The target is a polymer-forming cytoskeletal protein from Actinomycetes.

Target sequence: MRTENGKIENRTTLTEYLQLHGMWVGDCTVTHGAHLQLHGTITGDLTVGKGSTATVHGMVSGHLTAIGRVEVAGMVVGRATGGGLTVARGAHVGR

Starting antibody Fv: VH: EVQLVESGGGLVQPGGSLRLSCAASGFTLDDYFIHWVRKAPGKGLEWVARIDPDDGETRYADSVKGRFTISADTSKNTAYLQMNSLRAEDTAVYYCSRQDANGPRRFDYWGQGTLVTVSS VL: DIQMTQSPSSLSASVGDRVTITCRASQDIVDFLAWYQEKPGKAPKLLIYSADKLQSGVPSRFSGSRSGTDFTLTISSLQPEDFATYYCQQSINLPWTFGQGTKVEIK

Co-folded model of the target and the binder:
């Protein structure tokens, strides 16, 4: 199991499980059936591809595209779209 | 109807090799991850390997890394498990199963299994 | 790796009994949990996916529930064809891991 409390830089894809308490700098694409458990921040856009999943307790500073299943319990500053999207009571999703 | 049919099991000595096949019918591999799962005598189920047939990306359990290779031939609609350097603990019934890459995570169809026995 | 601990390892029951099997995950797996039934000489059969969703073609006497990292499979009224071994399986992270199984036997 992978847990990250610091910064992740110079990566654009996630292909394995990650529990992130720190920061993903830039855009993140979750693919190949990976799961992102986000407690920290994605500073760019988050895209969750087919077969992949995420739980957003922290923040996505950009847009969220949920092709795979994503539950938002924290904040998405930008738009959140996609057929896999679920927004929990009390979550904040921008315009 | 959807079917997965495993073949290629048998008796082999330790250190030997076998190649298992998983022939799919009723669906094409394009939208599915294909997995191998095994059940050793008197033991539970253990995940072994996965392939994404679209780009050939593979994943392996630590217990088989370096010894087993999963592959797929989409033109034959068939997945394979090449098993090298076999050990007694690899003795099991081997199942292939599919996971819809576009749906909930589940093994919705399994083959009937093929028995691999590793014994001197 | 995520460990899945099933309880009990085996049980004896009569036709008509309510049967409950539990499964605990070693870490948060959200609802990425499936239940399978295995009978001797047959492939495993999917019963429940996403913790509480009934697979198509599975009788409604089967149900699943979640409380945190504890998951439950319930058979509301056991039938003769339900004597089998049951496995839970997490699918949040590879390797996808199974519980050790629960054998349901006729009393």
């Amino acid at each position: 199991m992978r847990t990250e409390n610091g910064k992740i830089e110079n990566r654009t894809t996630l292909t394995e499980y990650l529990q992130l308490h720190g920061m993903w700098v830039g855009d993140c694409t979750v693919t190949h059936g990976a799961h992102l458990q986000l407690h920290g921040t994605i500073t760019g856009d988050l895209t969750v591809g087919k077969g992949s999943t995420a739980t957003v307790h922290g923040m996505v500073s950009g847009h969220l595209t949920a092709i795979g299943r994503v539950e938002v319990a924290g904040m998405v500053v930008g738009r959140a779209t996609g057929g896999g999207l679920t927004v929990a009571r009390g979550a904040h999703v921008g315009r | 109807e959807v079917q997965l049919v495993e073949s290629g099991g048998g008796l082999v000595q330790p250190g030997g090799s076998l190649r298992l096949s998983c022939a799919a019918s009723g669906f094409t591999l394009d939208d599915y991850f294909i997995h191998w799962v095994r059940k050793a005598p008197g033991k539970g189920l253990e995940w072994v390997a996965r392939i994404d047939p679209d780009d050939g990306e593979t994943r392996y359990a630590d217990s088989v890394k370096g010894r087993f290779t999963i592959s797929a031939d989409t033109s034959k609609n068939t997945a394979y498990l090449q098993m090298n350097s076999l050990r007694a603990e690899d003795t099991a019934v081997y199942y292939c199963s599919r996971q819809d890459a576009n749906g909930p995570r589940r093994f919705d169809y399994w083959g009937q299994g093929t028995l691999v026995t590793v014994s001197s | 790796d995520i460990q899945m601990t099933q309880s009990p390892s085996s049980l004896s029951a009569s036709v008509g009994d309510r049967v409950t099997i539990t499964c605990r995950a070693s870490q948060d797996i959200v609802d990425f949990l499936a239940w399978y039934q295995e009978k001797p000489g047959k492939a495993p059969k999917l019963l429940i996916y996403s913790a509480d969703k009934l697979q198509s073609g599975v009788p409604s006497r089967f149900s699943g529930s979640r409380s945190g990292t504890d998951f439950t499979l319930t058979i509301s009224s056991l039938q003769p064809e339900d004597f089998a071994t049951y496995y839970c399986q997490q699918s949040i992270n590879l390797p996808w891991t199974f519980g050790q199984g629960t054998k349901v036997e006729i009393k």

All structures and outcomes here are computed predictions, untested by experiment.

The first step is L:Asp31Trp (H: and L: mark the binder's heavy and light chains, each numbered sequentially; target residues have no prefix). With this edit, the binder's predicted hold loosens sharply. The aspartate, in CDR-L1, forms a salt bridge with Arg69. Tryptophan replaces that charge with a bulky ring, and the variant cannot be placed reliably on the target. The starting design remains the incumbent, the best so far.

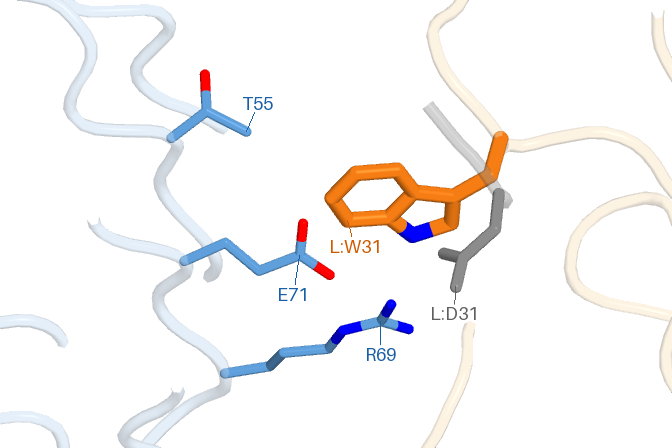
L:Asp31Trp near Thr55, Arg69 and Glu71, with the old side chain gray, the new one orange and target residues blue. Each close-up shows one of several predicted models, with close polar atoms joined by dashes; the text counts only contacts that most of the models share.

For this binder, L:Ile92Glu with L:Asn93Phe greatly hinders predicted binding. Both original CDR-L3 residues rest against Tyr17, and the isoleucine also meets His35. No dependable complex emerges. Burying a carboxylate against these rings may be costly, but either edit could be responsible.

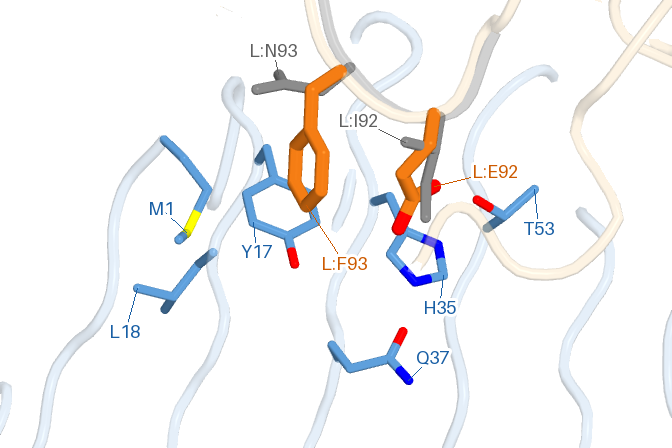
L:Ile92Glu and L:Asn93Phe overlaid on the incumbent's pose, near Tyr17, His35 and Gln37.

The binder with H:Arg59Phe and L:Phe32Leu is a far weaker predicted hit than the incumbent. The CDR-H2 arginine hydrogen-bonds to the Thr15 backbone, while the CDR-L1 phenylalanine lies against His35, Thr53 and Arg69. This step removes a donor and a broad ring together, leaving the binding mode uncertain.

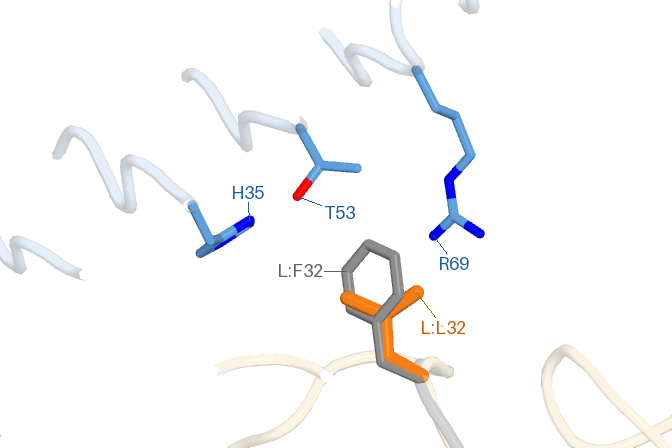
L:Phe32Leu overlaid on the incumbent's pose, beside His35, Thr53 and Arg69.

With L:Ile92Phe, the modelled hold loosens greatly. Isoleucine fits against Tyr17 and His35, whereas the variant finds no convincing placement. Both side chains are hydrophobic, so size and shape probably matter here.

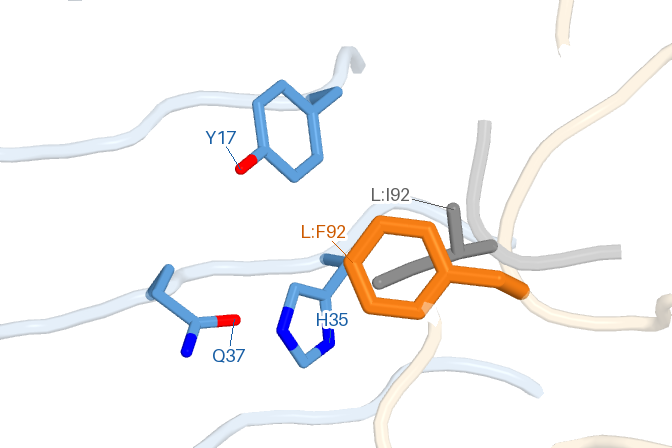
L:Ile92Phe beside Tyr17, His35 and Gln37.

H:Asp55Lys is predicted to hinder binding severely. The CDR-H2 aspartate hydrogen-bonds to His32; with lysine, no reliable complex forms. Neighbouring H:Asp54 pairs with Lys50, so a long, positive side chain may be unwelcome in this acidic loop.

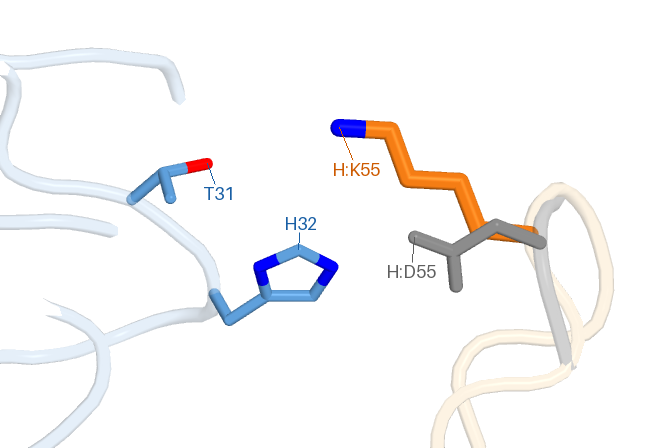
H:Asp55Lys overlaid on the incumbent's pose, near Thr31 and His32.

The binder with H:Asp55Asn and L:Asp28Glu is predicted to be a comparable hit to the incumbent, which stays. The bond from H:Asp55 to His32 and the faint CDR-L1 contact with Gln37 disappear, and neither new residue engages steadily. The binder shifts, bringing H:Phe33 and H:Asp52 against Lys50 while H:Arg50 and H:Arg59 lose their bonds to the target backbone. This suggests that lysine's problem at H:55 goes beyond a missing hydrogen bond.

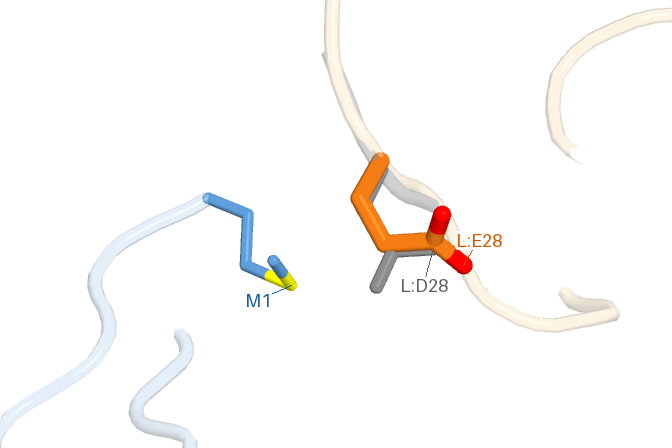
L:Asp28Glu near Met1, with the old binder overlaid on the new pose.

With L:Val30Ile, the predicted hold tightens. The CDR-L1 valine only grazes Gln37 and Thr55; isoleucine, one carbon larger, settles against Tyr17 and Gln37, plausibly filling spare room. Elsewhere, H:Phe33 meets Lys50, H:Asp52 forms a salt bridge with it, and H:Arg59 trades its Thr15 bond for contact with His32. H:Arg50 and H:Asp55 lose their bonds to His32. This variant becomes the incumbent.

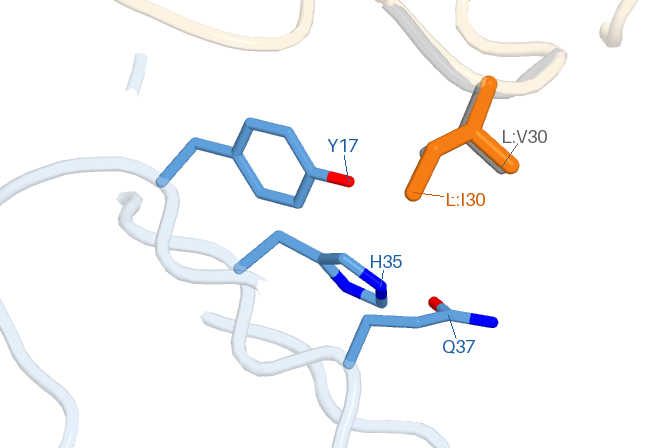
L:Val30Ile near Tyr17, His35 and Gln37, with the old binder overlaid on the new pose.

Together, H:Gly103Ala and L:Ile92Gly greatly hinder computed binding. The CDR-H3 glycine brushes Arg69, and the isoleucine leans on Tyr17. The edits add bulk at one site and strip it from the other, giving no trustworthy complex. This step alone cannot separate their effects.

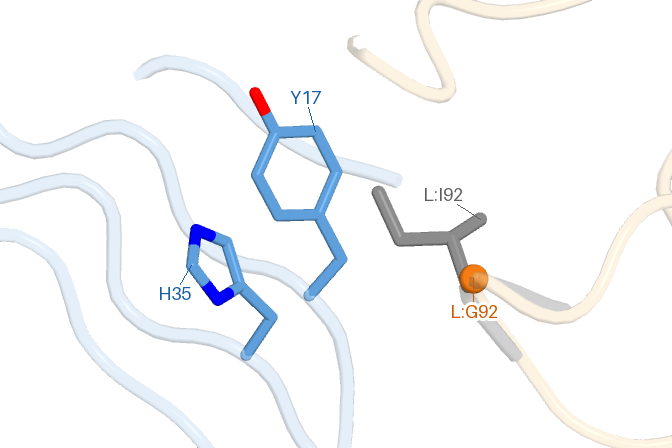
L:Ile92Gly overlaid on the incumbent's pose, beside Tyr17 and His35.

The binder with H:Gly103Ala alone is a far weaker predicted hit than the incumbent. Its placement is uncertain, which glycine's slight contact with Arg69 hardly explains. Perhaps there is no room for a methyl group, or the loop needs backbone angles that favor glycine.

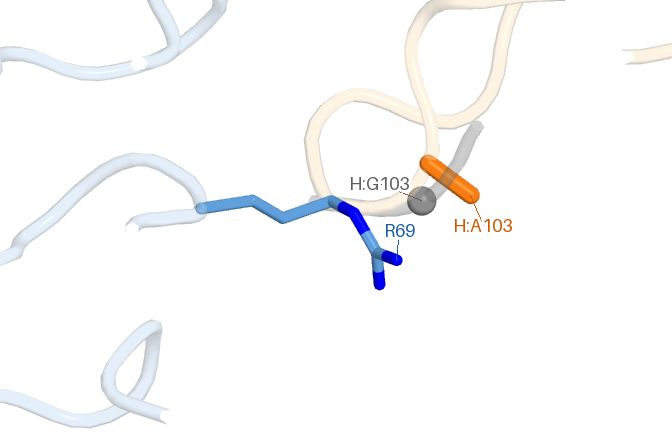
H:Gly103Ala overlaid on the incumbent's pose, beside Arg69.

With H:Phe33Trp and L:Asn93Lys, the predicted hold tightens greatly. In CDR-H1, phenylalanine contacts Lys50 and Gly51, while the larger tryptophan spreads across His32, Gly33 and Gly51. Glycines leave the backbone exposed, which can suit a flat ring. In CDR-L3, asparagine's bond to the Tyr17 backbone gives way to lysine lying along Tyr17 and Arg2, despite the latter's like charge.

H:Arg50 and H:Arg59 regain their backbone bonds and H:Arg105 adds one to Gly51, although H:Asp30 and H:Asp52 lose polar contacts with Lys50. Neither edit can be credited alone, and both pass into the new incumbent.

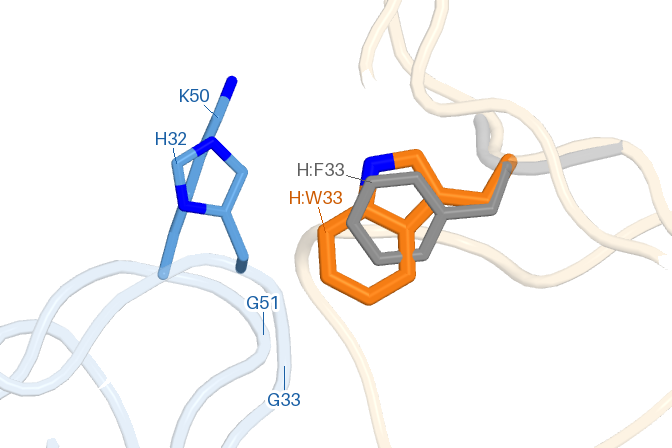
H:Phe33Trp near His32, Gly33, Lys50 and Gly51, with the old binder overlaid on the new pose.

For this binder, H:Arg105Ser severely hinders predicted binding. The CDR-H3 arginine hydrogen-bonds to Thr53 and to the backbone of Gly33, Ala34 and Gly51. Serine is presumably too short to span that network, and the variant has no well-defined placement.

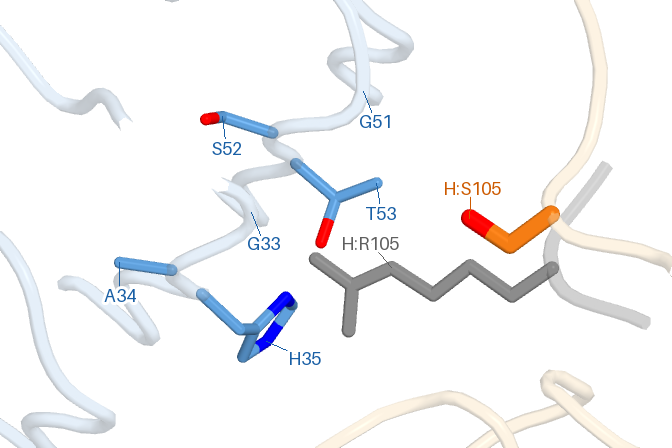
H:Arg105Ser among Gly33, Ala34, Gly51 and Thr53.

The binder with H:Arg105Asn and L:Ile92Glu is a much weaker modelled hit than the incumbent. Asparagine can donate hydrogen bonds but lacks arginine's reach, and glutamate puts charge where isoleucine meets Tyr17 and His35. Either could explain why no reliable complex appears.

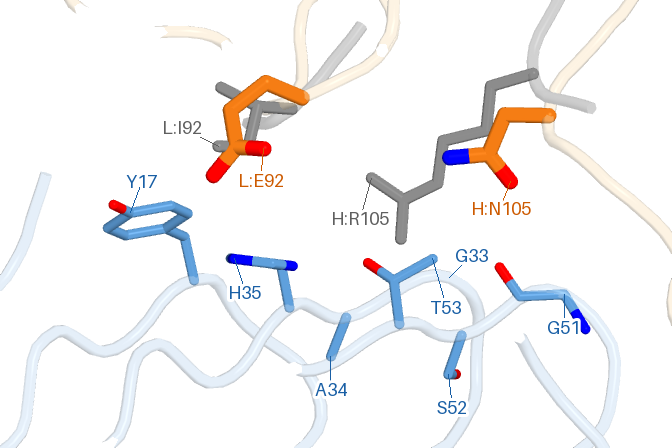
H:Arg105Asn and L:Ile92Glu with Tyr17, Gly33, Ala34, His35, Gly51 and Thr53.

With L:Phe32Thr, the expected hold loosens sharply. Phenylalanine covers His35 and Thr53, a surface that small, polar threonine probably cannot span. The variant's binding mode is unresolved.

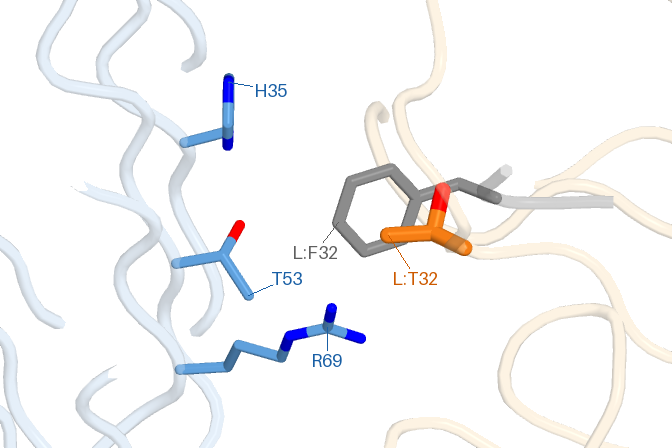
L:Phe32Thr beside His35, Thr53 and Arg69.

H:Arg59Ser with L:Phe32Tyr strongly hinders predicted binding. Serine loses the bond to the Thr15 backbone and makes no lasting contact instead. Tyrosine keeps Thr53 but exchanges His35 for Arg69. Either change may contribute, so tyrosine's own effect is unknown.

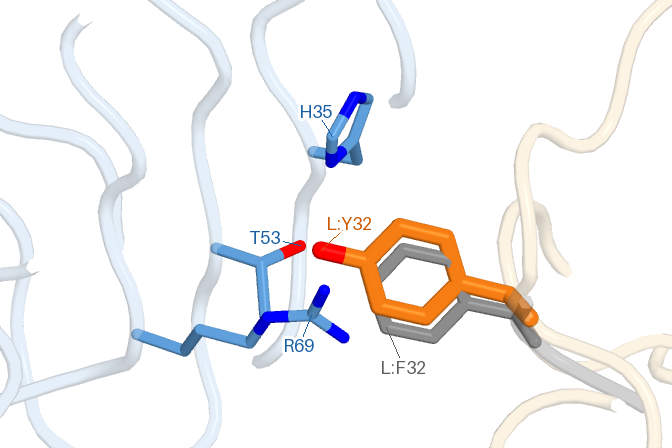
L:Phe32Tyr beside His35, Thr53 and Arg69.

The binder with H:Arg59Gln is a far weaker predicted hit than the incumbent. Glutamine, shorter and neutral, loses the Thr15 bond, and a new bond from H:Glu57 to His32 does not compensate. Earlier variants that keep arginine tolerate losing the Thr15 bond, so its length or charge may matter too.

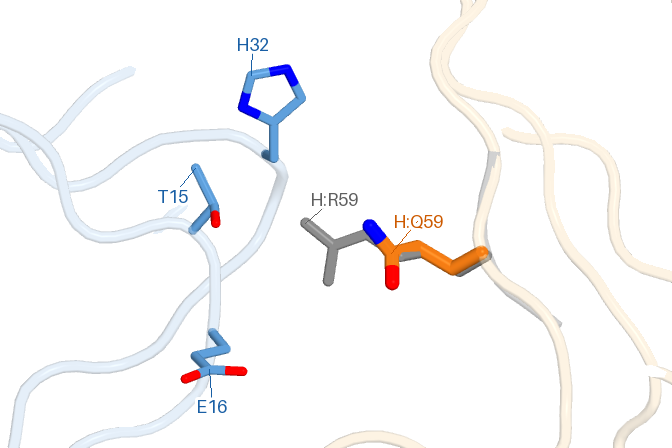
H:Arg59Gln near Thr15, Glu16 and His32.

With H:Gln99Thr and L:Gln27Leu, the computed hold tightens. Neither residue at H:99 touches the target steadily, and in CDR-L1 a hydrogen bond to Arg2 becomes a glancing contact, so the edited residues' contacts do not explain the gain. The effect may be indirect. H:Asn102 now rests against Lys50 and bonds to the backbone of Gly51 and Ile67, while the charge of L:Lys93 no longer sits close to that of Arg2. H:Arg105 gives up its Ala34 bond and its packing against Thr53. Both edits are kept, their separate shares unknown.

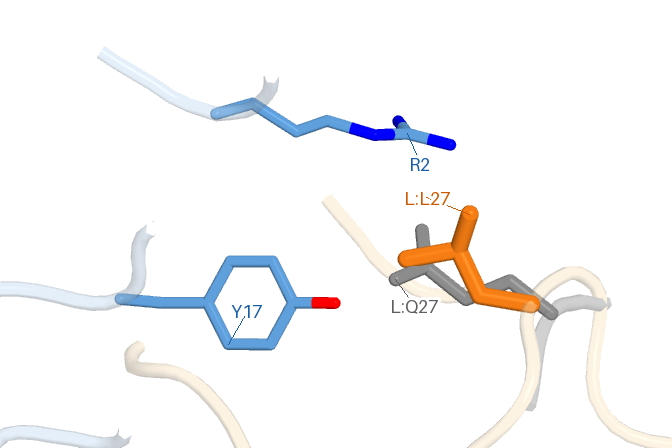
L:Gln27Leu near Arg2 and Tyr17.

This incumbent is the best design overall and is predicted to bind far better than the start, with a confidently modelled interface. It carries H:Phe33Trp, H:Gln99Thr, L:Gln27Leu, L:Val30Ile and L:Asn93Lys.

Final design: VH: EVQLVESGGGLVQPGGSLRLSCAASGFTLDDYWIHWVRKAPGKGLEWVARIDPDDGETRYADSVKGRFTISADTSKNTAYLQMNSLRAEDTAVYYCSRTDANGPRRFDYWGQGTLVTVSS VL: DIQMTQSPSSLSASVGDRVTITCRASLDIIDFLAWYQEKPGKAPKLLIYSADKLQSGVPSRFSGSRSGTDFTLTISSLQPEDFATYYCQQSIKLPWTFGQGTKVEIK

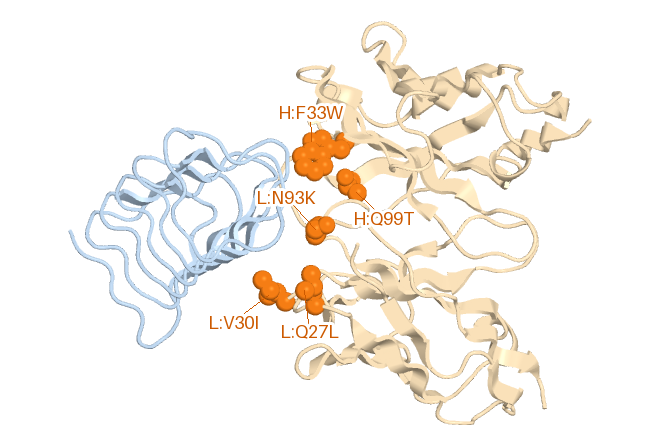
The final complex, with the target pale blue, the binder pale orange and side chains that differ from the start as orange spheres.

Against this target, the predictions favor hydrogen-bond donors that reach exposed loop backbone: H:Arg105 to Gly33 and Gly51, H:Arg59 to Thr15, H:Arg50 to His32, and H:Asn102 to Gly51 and Ile67. Acidic side chains meet the target's positive charges, L:Asp31 at Arg69 and H:Asp54 at Lys50. Packing is best served by phenylalanine at L:32 and isoleucine at L:30 and L:92. H:Trp33 with L:Lys93, and H:Thr99 with L:Leu27, are supported only as pairs.

The predictions argue against shortening H:Arg59 or H:Arg105, enlarging H:Gly103, placing lysine at H:55, shrinking L:Phe32, or putting a bulky aromatic at L:31 or L:92.